Engineer: The target is an acylphosphatase from Actinomycetes: MTGEATSRAERLRAVVHGRVQGVGFRWSVGRELSRLGLRGSAENLADGTVVVTATGPRAGVDGLVAWLCGDATPGEVVRVDVDRGPEAGGPSSGGS

The starting binder is a nanobody: EVQLVESGGGLVQAGGSLRLSCAASGFTGRIAIMGWYRQAPGKQRVVVASISPDGTTYYPDSVKGRFTISRDNAKNTVYLQMNSLKPEDTAVYYCAKMGQGGSTYYPHWGQGTQVTVSS

This is the structural model for those sequences.
């Protein structure tokens, strides 16, 4: 059994702006997450945006962002607000 | 202002190679996520390569192993080396700035450069 921790694991929270609700966008995000080997979800927000959360390898996160910025999504993506970084639970320096 | 200028496209026989270049200005490319996209006639513009500031690359399966993205930070230039070209690679290829720093991303596109692969 492998006990290897994932290295270079990254988390992403992306708020996707545009005509992205009611067009199959969340379903397409789910498919792309699976294709990229990422865990995550997409949820509609009240302001008409979709928030996408994902965790996994950095290359997969980069692929997801590239996919969101292209034309292959259903609807129309005009802007993506990205917050990304190391997966939660990394060691603190003990500053608590 | 962000400007992206693609070059290096052309007509090539199947199995051949081309190297595309993208000169960037109005931002520091080293800190941006840069990408190459292509748009075939009647199709959507889709990613074929991206490179992050830390050098991490992404390729879809359709080009993995044949295409290589790289950057020259001193020249603020991004390249796409395309090998083993197939007729289905025929498209207009666009360079894009997708984001920097990790805040707000919206793609800035170049004018595109045509790649035509004949059999």
């Amino acid at each position: 059994m492998t006990g290897e921790a994932t290295s270079r694991a990254e988390r992403l929270r992306a708020v996707v702006h545009g005509r992205v609700q009611g067009v199959g966008f969340r379903w397409s995000v789910g498919r792309e997450l699976s294709r990229l080997g990422l865990r995550g979800s997409a949820e509609n927000l009240a302001d008409g945006t979709v928030v996408v959360t994902a965790t996994g390898p950095r290359a997969g996160v980069d692929g997801l962002v590239a996919w969101l910025c292209g034309d292959a999504t259903p609807g129309e993506v005009v802007r993506v607000d990205v917050d990304r970084g190391p997966e939660a639970g990394g060691p603190s320096s003990g500053g608590s | 202002e962000v400007q992206l200028v693609e070059s290096g496209g052309g007509l090539v026989q199947a199995g051949g190679s081309l190297r595309l270049s993208c000169a960037a200005s109005g931002f520091t490319g080293r800190i941006a996520i840069m990408g190459w996209y292509r748009q075939a006639p009647g199709k959507q513009r889709v990613v074929v390569a991206s490179i992050s500031p830390d050098g991490t690359t992404y390729y879809p399966d359709s080009v993995k192993g044949r295409f290589t993205i790289s950057r020259d930070n001193a020249k603020n230039t991004v390249y796409l080396q395309m090998n083993s070209l197939k007729p289905e690679d025929t498209a207009v290829y666009y360079c894009a700035k997708m984001g920097q720093g990790g805040s707000t991303y919206y793609p800035h596109w170049g004018q595109g450069t045509q790649v035509t692969v004949s059999s």

Where do they meet?

Analyst: The site spans a helical surface, including target R58, D62, V65, A66 and C69, the loop around target D71, and the target strand from V78 to R84. The nanobody's framework meets the helix and loop, CDR2 sits on the helical surface, and CDR3 pairs with the strand while reaching across to the helix. Numbering is sequential along each chain, with no antibody scheme. All structures and binding outcomes here are computed rather than measured.

Engineer: If the binder takes Y106->R in CDR3, what happens to binding?

Analyst: Predicted binding increases, and this variant becomes the current lead. Both tyrosine and arginine lie against target R79. The substitution brings two positive charges together, normally a penalty, so the contacts don't explain the gain.

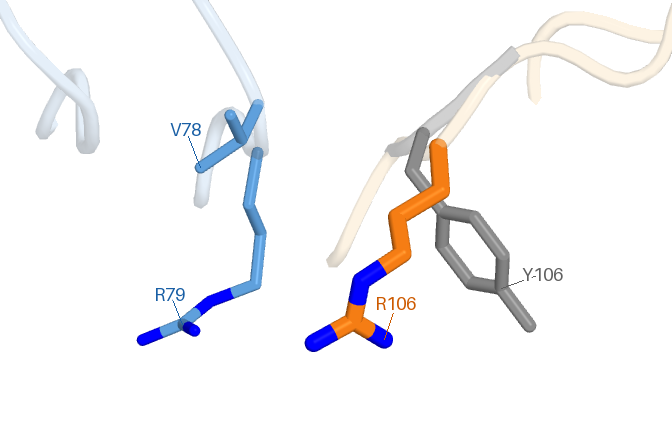
Binder Y106->R, with the old side chain gray, the new one orange, and target V78 and R79 blue. The close-ups each come from a single predicted structure, whose polar contacts are dashed; the text counts only contacts that most of the models share.

Engineer: Give a verdict on D54->Y in CDR2 with Y105->L in CDR3: tighter, looser or the same?

Analyst: Far looser, by prediction. In the lead, binder D54 forms a salt bridge with target R58, while binder Y105 rests on target V65, C69 and V82 and shares a backbone hydrogen bond with target V80. The variant cannot be placed reliably. Losing the charge, the ring or both could be responsible.

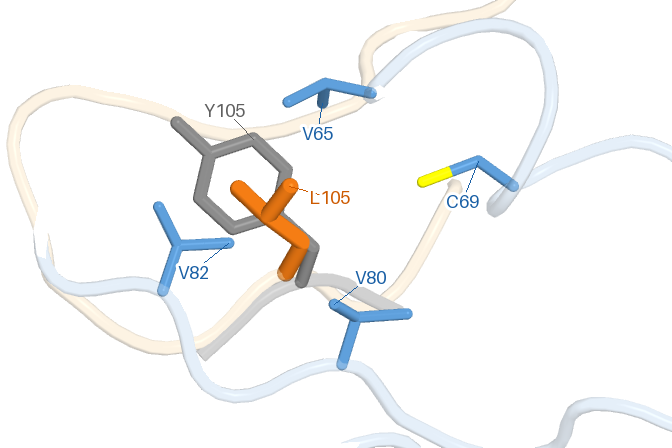
Binder Y105->L with target V65, C69, V80 and V82.

Engineer: Categorise Y58->L in CDR2 with T104->S in CDR3: affinity-enhancing, reducing or neutral?

Analyst: Strongly affinity-reducing, as modelled. Binder Y58 covers target L36, D62 and G63; binder T104 touches target R79 and hydrogen-bonds to target D81. Both replacements are smaller and may sacrifice packing, but the variant's position is too uncertain to tell.

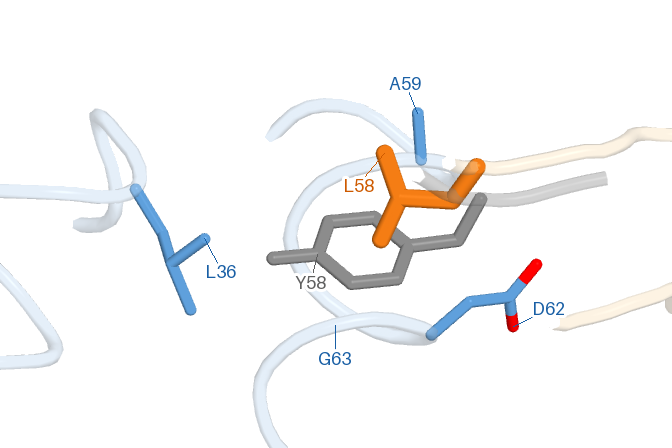
Binder Y58->L with target L36, A59, D62 and G63.

Engineer: Suppose someone swaps in S52->D in CDR2 and S103->V in CDR3. Is that an upgrade?

Analyst: No, a large predicted downgrade, with no dependable bound structure. Binder S52 only grazes target R58 and D62, and binder S103 pairs backbone to backbone with target V82. Aspartate might repel target D62, or branched valine might disturb the loop.

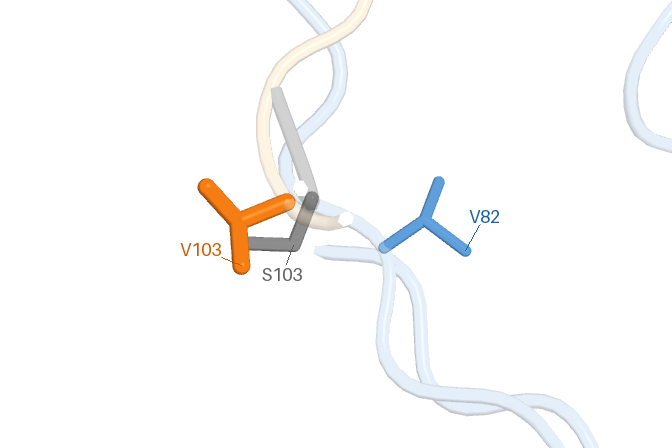
Binder S103->V with target V82.

Engineer: What happens to binding with S103->N?

Analyst: It is predicted to stay about level, so the lead is unchanged. Asparagine keeps the backbone hydrogen bond to target V82 and adds some packing there. A main-chain bond needs no particular side chain, which may explain the tolerance.

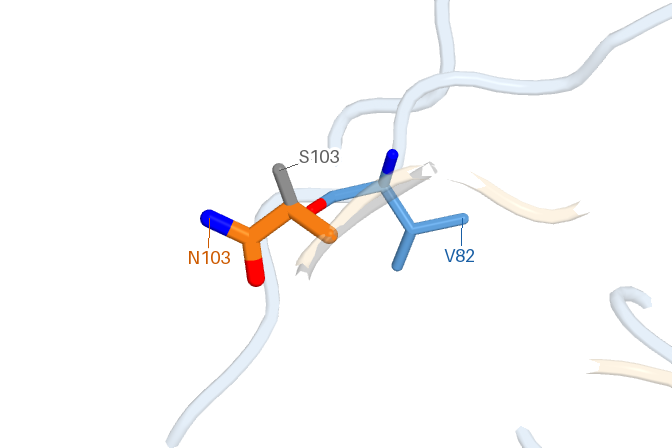
Binder S103->N with target V82.

Engineer: Tighter, looser or the same for S52->H?

Analyst: About the same in the prediction, and it isn't kept. Where serine just skims the target, histidine reaches target D62, lying against it and forming a hydrogen bond. The cost of accommodating a larger polar group may cancel that benefit.

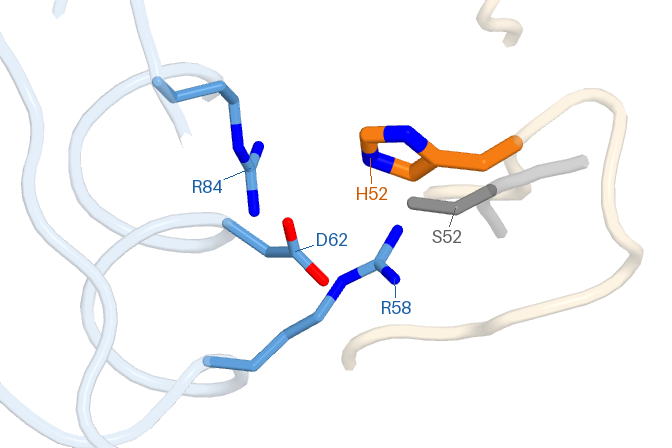
Binder S52->H with target R58, D62 and R84.

Engineer: How would you class M98->I with S103->N, both in CDR3?

Analyst: Affinity-enhancing, as computed, and both enter the current lead. Binder M98 contacts target A66, whereas isoleucine engages target C69 too. Binder N103 retains the backbone bond to target V82, and binder Y58 loses its packing against target D62. Since S103->N alone is neutral, isoleucine probably supplies the gain, perhaps by fitting this nonpolar patch more snugly.

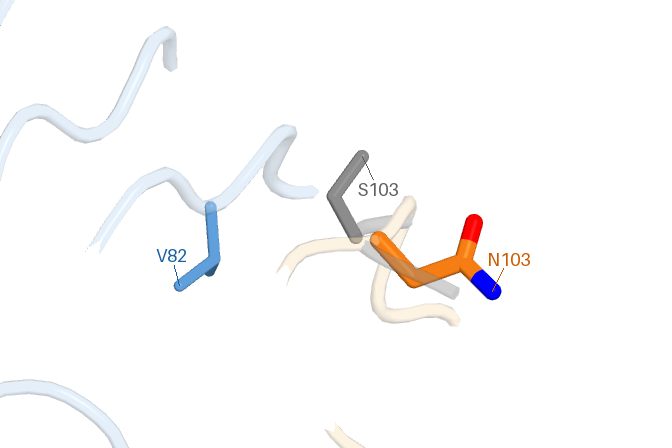
Binder S103->N beside target V82.

Engineer: Would P53->S in CDR2 be an upgrade?

Analyst: No, a large predicted downgrade. Neither residue makes a lasting contact with the target, so the contacts offer no explanation. Proline restricts the backbone and may hold CDR2 in shape for its neighbours.

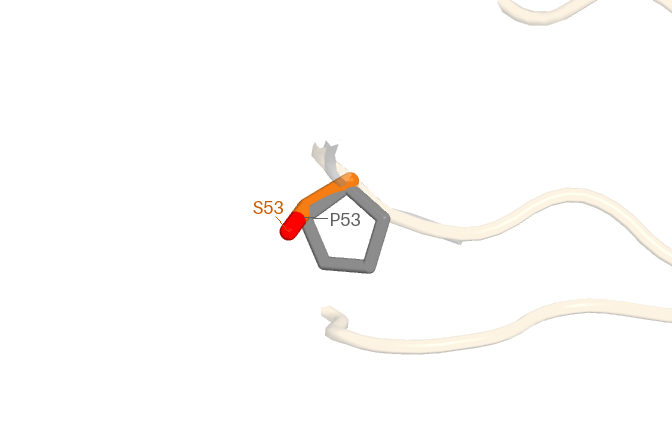
Binder P53->S, with no target residue near enough to draw.

Engineer: If T104->I goes in, what happens to binding?

Analyst: Predicted binding decreases. Isoleucine still leans on target R79, but the hydrogen bond to target D81 is gone. Both side chains branch near the backbone, so threonine's hydroxyl is probably the useful difference.

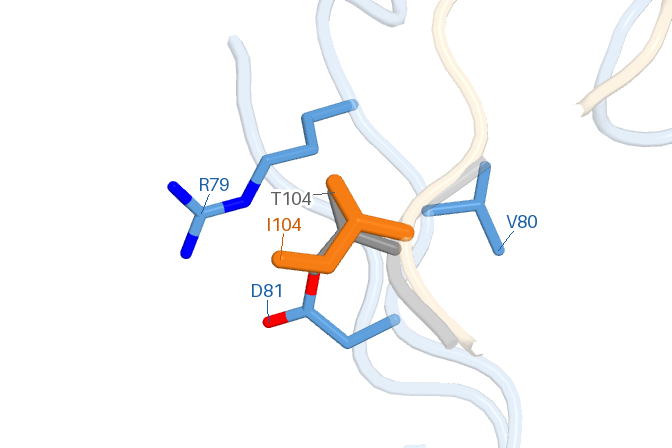
Binder T104->I with target R79, V80 and D81.

Engineer: Your verdict on N103->S together with T104->I?

Analyst: Looser than the lead, as modelled. Serine preserves the backbone bond to target V82, while isoleucine again keeps contact with target R79 and forfeits the bond to target D81. That resembles T104->I alone, suggesting that serine versus asparagine matters little.

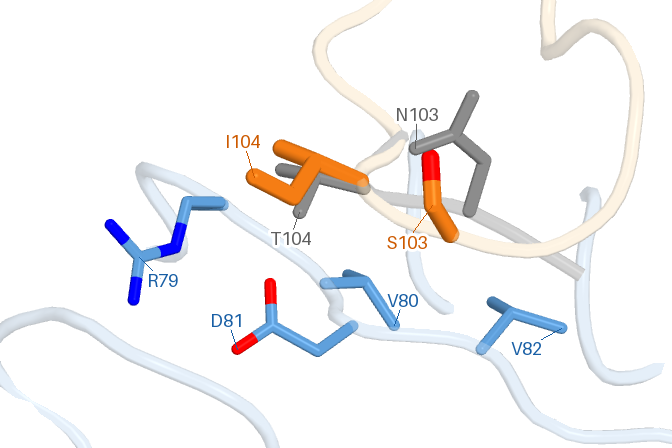
Binder T104->I and N103->S with target R79, V80, D81 and V82.

Engineer: Which affinity category fits Y105->F with R106->W?

Analyst: Strongly reducing, by prediction. In the lead, binder Y105 lies on target V65, C69 and V82, and binder R106 on target R79. The variant has no trustworthy placement. Phenylalanine removes a hydroxyl and tryptophan replaces a flexible, charged chain with a bulky ring; either might hurt.

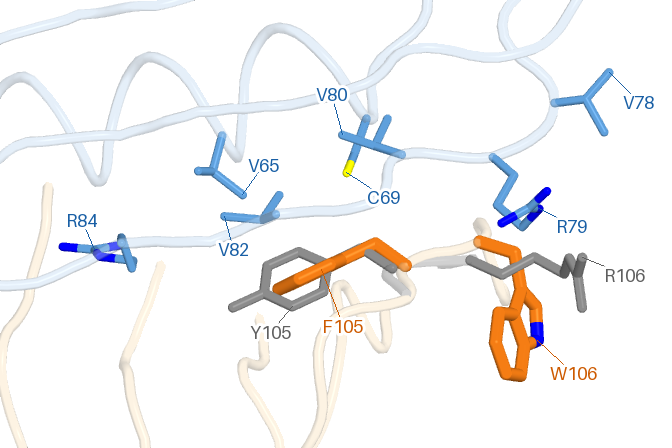
Binder Y105->F and R106->W with target residues including V65, C69, R79 and V82.

Engineer: Suppose CDR2 takes S52->T and D54->Y. An upgrade?

Analyst: No, a steep computed downgrade, and how the variant sits is unclear. In this lead, binder S52 hydrogen-bonds to target D62 and binder D54 pairs with target R58. Tyrosine cannot make that salt bridge, and threonine's extra methyl may crowd its surroundings.

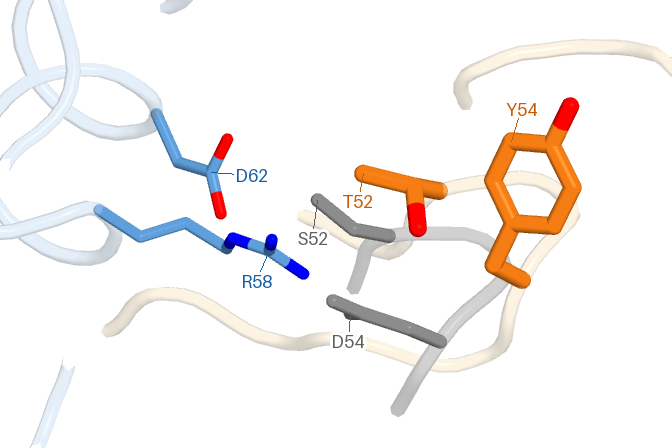
Binder S52->T and D54->Y with target R58 and D62.

Engineer: What do G101->Y and G102->A in CDR3 do to binding?

Analyst: It is expected to fall sharply. Both glycines only brush target V82, and no convincing complex emerges for the variant. Glycine permits backbone turns that other residues resist, so the pair may distort the loop or simply lack room.

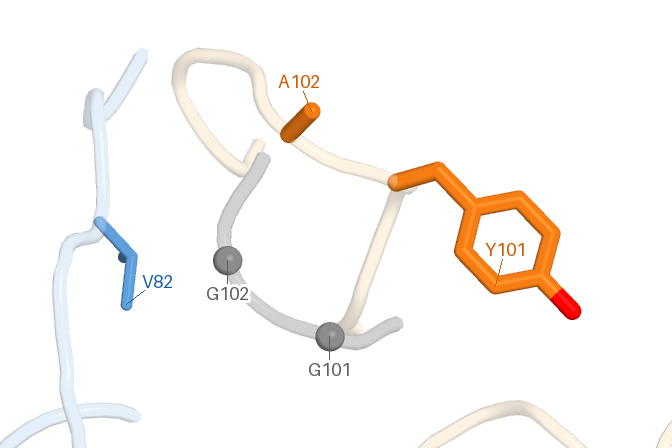
Binder G101->Y and G102->A, laid onto the earlier design's pose, with target V82.

Engineer: Give a verdict on I33->L in CDR1 with G102->W in CDR3.

Analyst: Far tighter, by prediction, and both join the current lead. Binder I33 scarcely reaches target R84, whereas leucine settles against target D62 and V65. Tryptophan trades glycine's glancing contact with target V82 for packing against target D83. Elsewhere, binder D54 gains packing against target R58, binder Q44 loses it against target A72, and binder S52 loses its hydrogen bond to target D62. Fuller coverage of helix and strand plausibly outweighs those losses, though neither substitution can be credited separately.

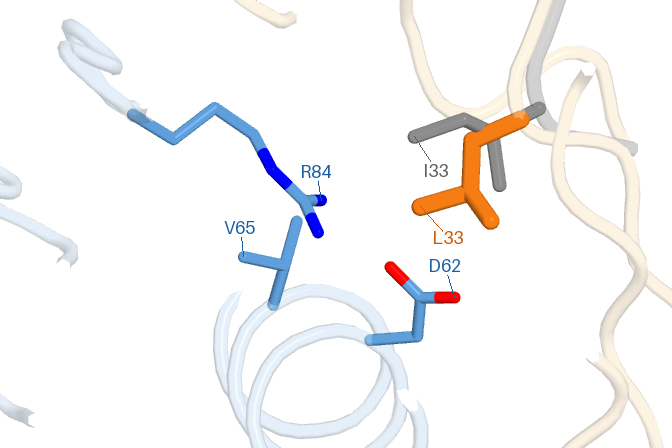
Binder I33->L with target D62, V65 and R84.

Engineer: Categorise S52->I for affinity.

Analyst: Strongly reducing, as computed, leaving the bound arrangement uncertain. Serine sits at the fringe of target R58 and D62, and a branched hydrocarbon may suit that charged spot poorly. Size alone seems an unlikely cause, since histidine is tolerated in an earlier lead.

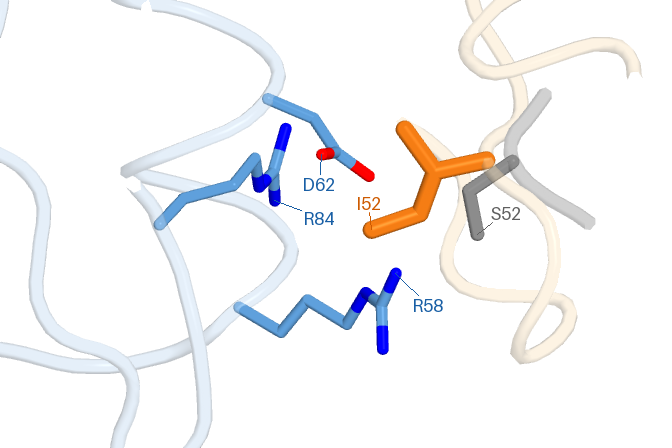
Binder S52->I, laid onto the earlier design's pose, with target R58, D62 and R84.

Engineer: Would I98->Y with R106->W be an upgrade?

Analyst: No, a major predicted downgrade, without a reliable fit to inspect. Binder I98 nestles against target A66 and C69, where tyrosine may be too large. Binder R106 lies along target R79. Both variants carrying R106->W fare badly, but each has another substitution, so its share is unknown.

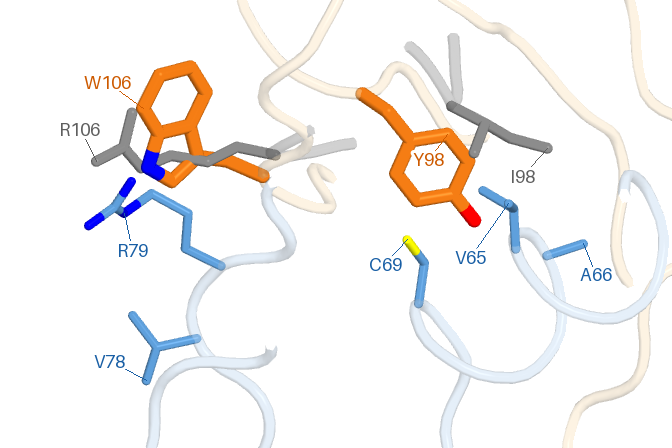
Binder I98->Y and R106->W with target V65, A66, C69, V78 and R79.

Engineer: With L33->K and Y105->W, what happens to binding?

Analyst: Predicted binding drops greatly, and the variant finds no well-defined position. Lysine puts a charge where leucine meets target D62 and V65; it might suit the aspartate but hardly the valine. Tryptophan may overfill tyrosine's place against target V65 and V82.

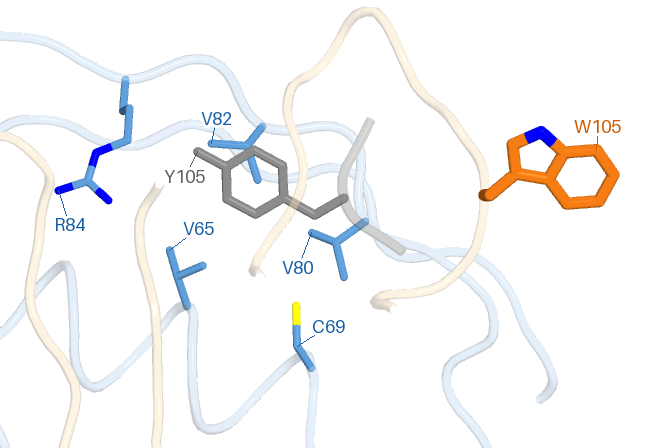
Binder Y105->W, laid onto the earlier design's pose, with target V65, C69, V80, V82 and R84.

Engineer: Tighter, looser or the same for I98->L with Y105->V?

Analyst: Far looser, as modelled. Leucine retains the contacts with target A66 and C69. Valine keeps the backbone bond to target V80 but loses tyrosine's packing against target V65 and V82. Nearby, binder T104 lets go of target R79 and D81, and binder W102 shifts from target D83 to R84. The missing ring may unsettle CDR3, although leucine could contribute.

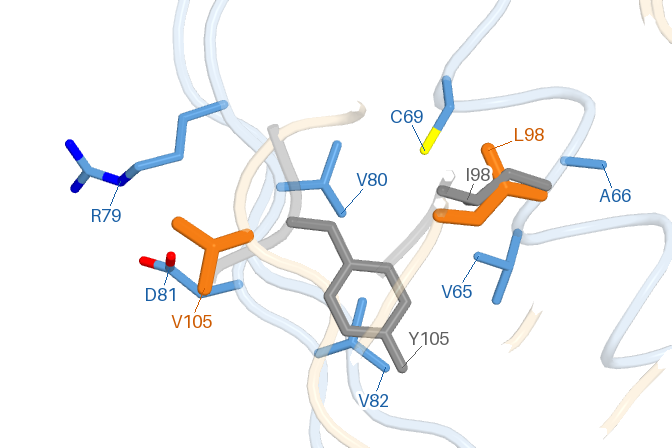
Binder Y105->V and I98->L with target residues including V65, A66, C69, V80 and V82.

Engineer: Which design is best overall?

Analyst: The lead carrying I33->L, M98->I, G102->W, S103->N and Y106->R. It is predicted to bind far better than the start, and its interface is modelled with confidence.

Its sequence is: EVQLVESGGGLVQAGGSLRLSCAASGFTGRIALMGWYRQAPGKQRVVVASISPDGTTYYPDSVKGRFTISRDNAKNTVYLQMNSLKPEDTAVYYCAKIGQGWNTYRPHWGQGTQVTVSS

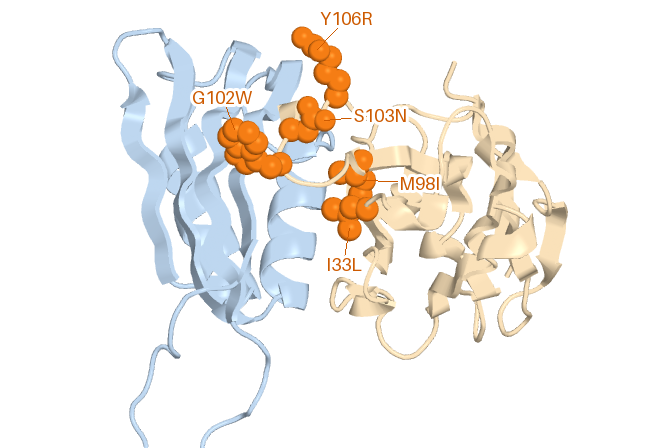
The final complex, with the target pale blue, the binder pale orange and side chains that differ from the start as orange spheres.

Engineer: So what does this target want from a binder?

Analyst: The predictions favor backbone pairing with its strand and nonpolar packing against its helix. Binder positions 103 and 105 supply the pairing, to target V82 and V80, with serine or asparagine acceptable at 103. Binder T104 offers a hydroxyl to target D81, and binder Y105 a ring to target V65 and V82. Isoleucine is favored at binder 98, as is the combination of binder L33 and W102. Arginine beats tyrosine at binder 106, for unclear reasons.

Around that core, the best design keeps acidic binder D54 beside target R8 and R58, and aromatic binder Y58 on target L36, A59 and G63. Framework Y37, Q44, R45 and V47 hold the target's A66 to D71 stretch, though no variant tests them.

The predictions argue against serine in place of binder P53 and against isoleucine at binder 52 or 104. Replacing binder D54, Y58, G101 or Y105 also looks risky, though that evidence comes only from paired substitutions.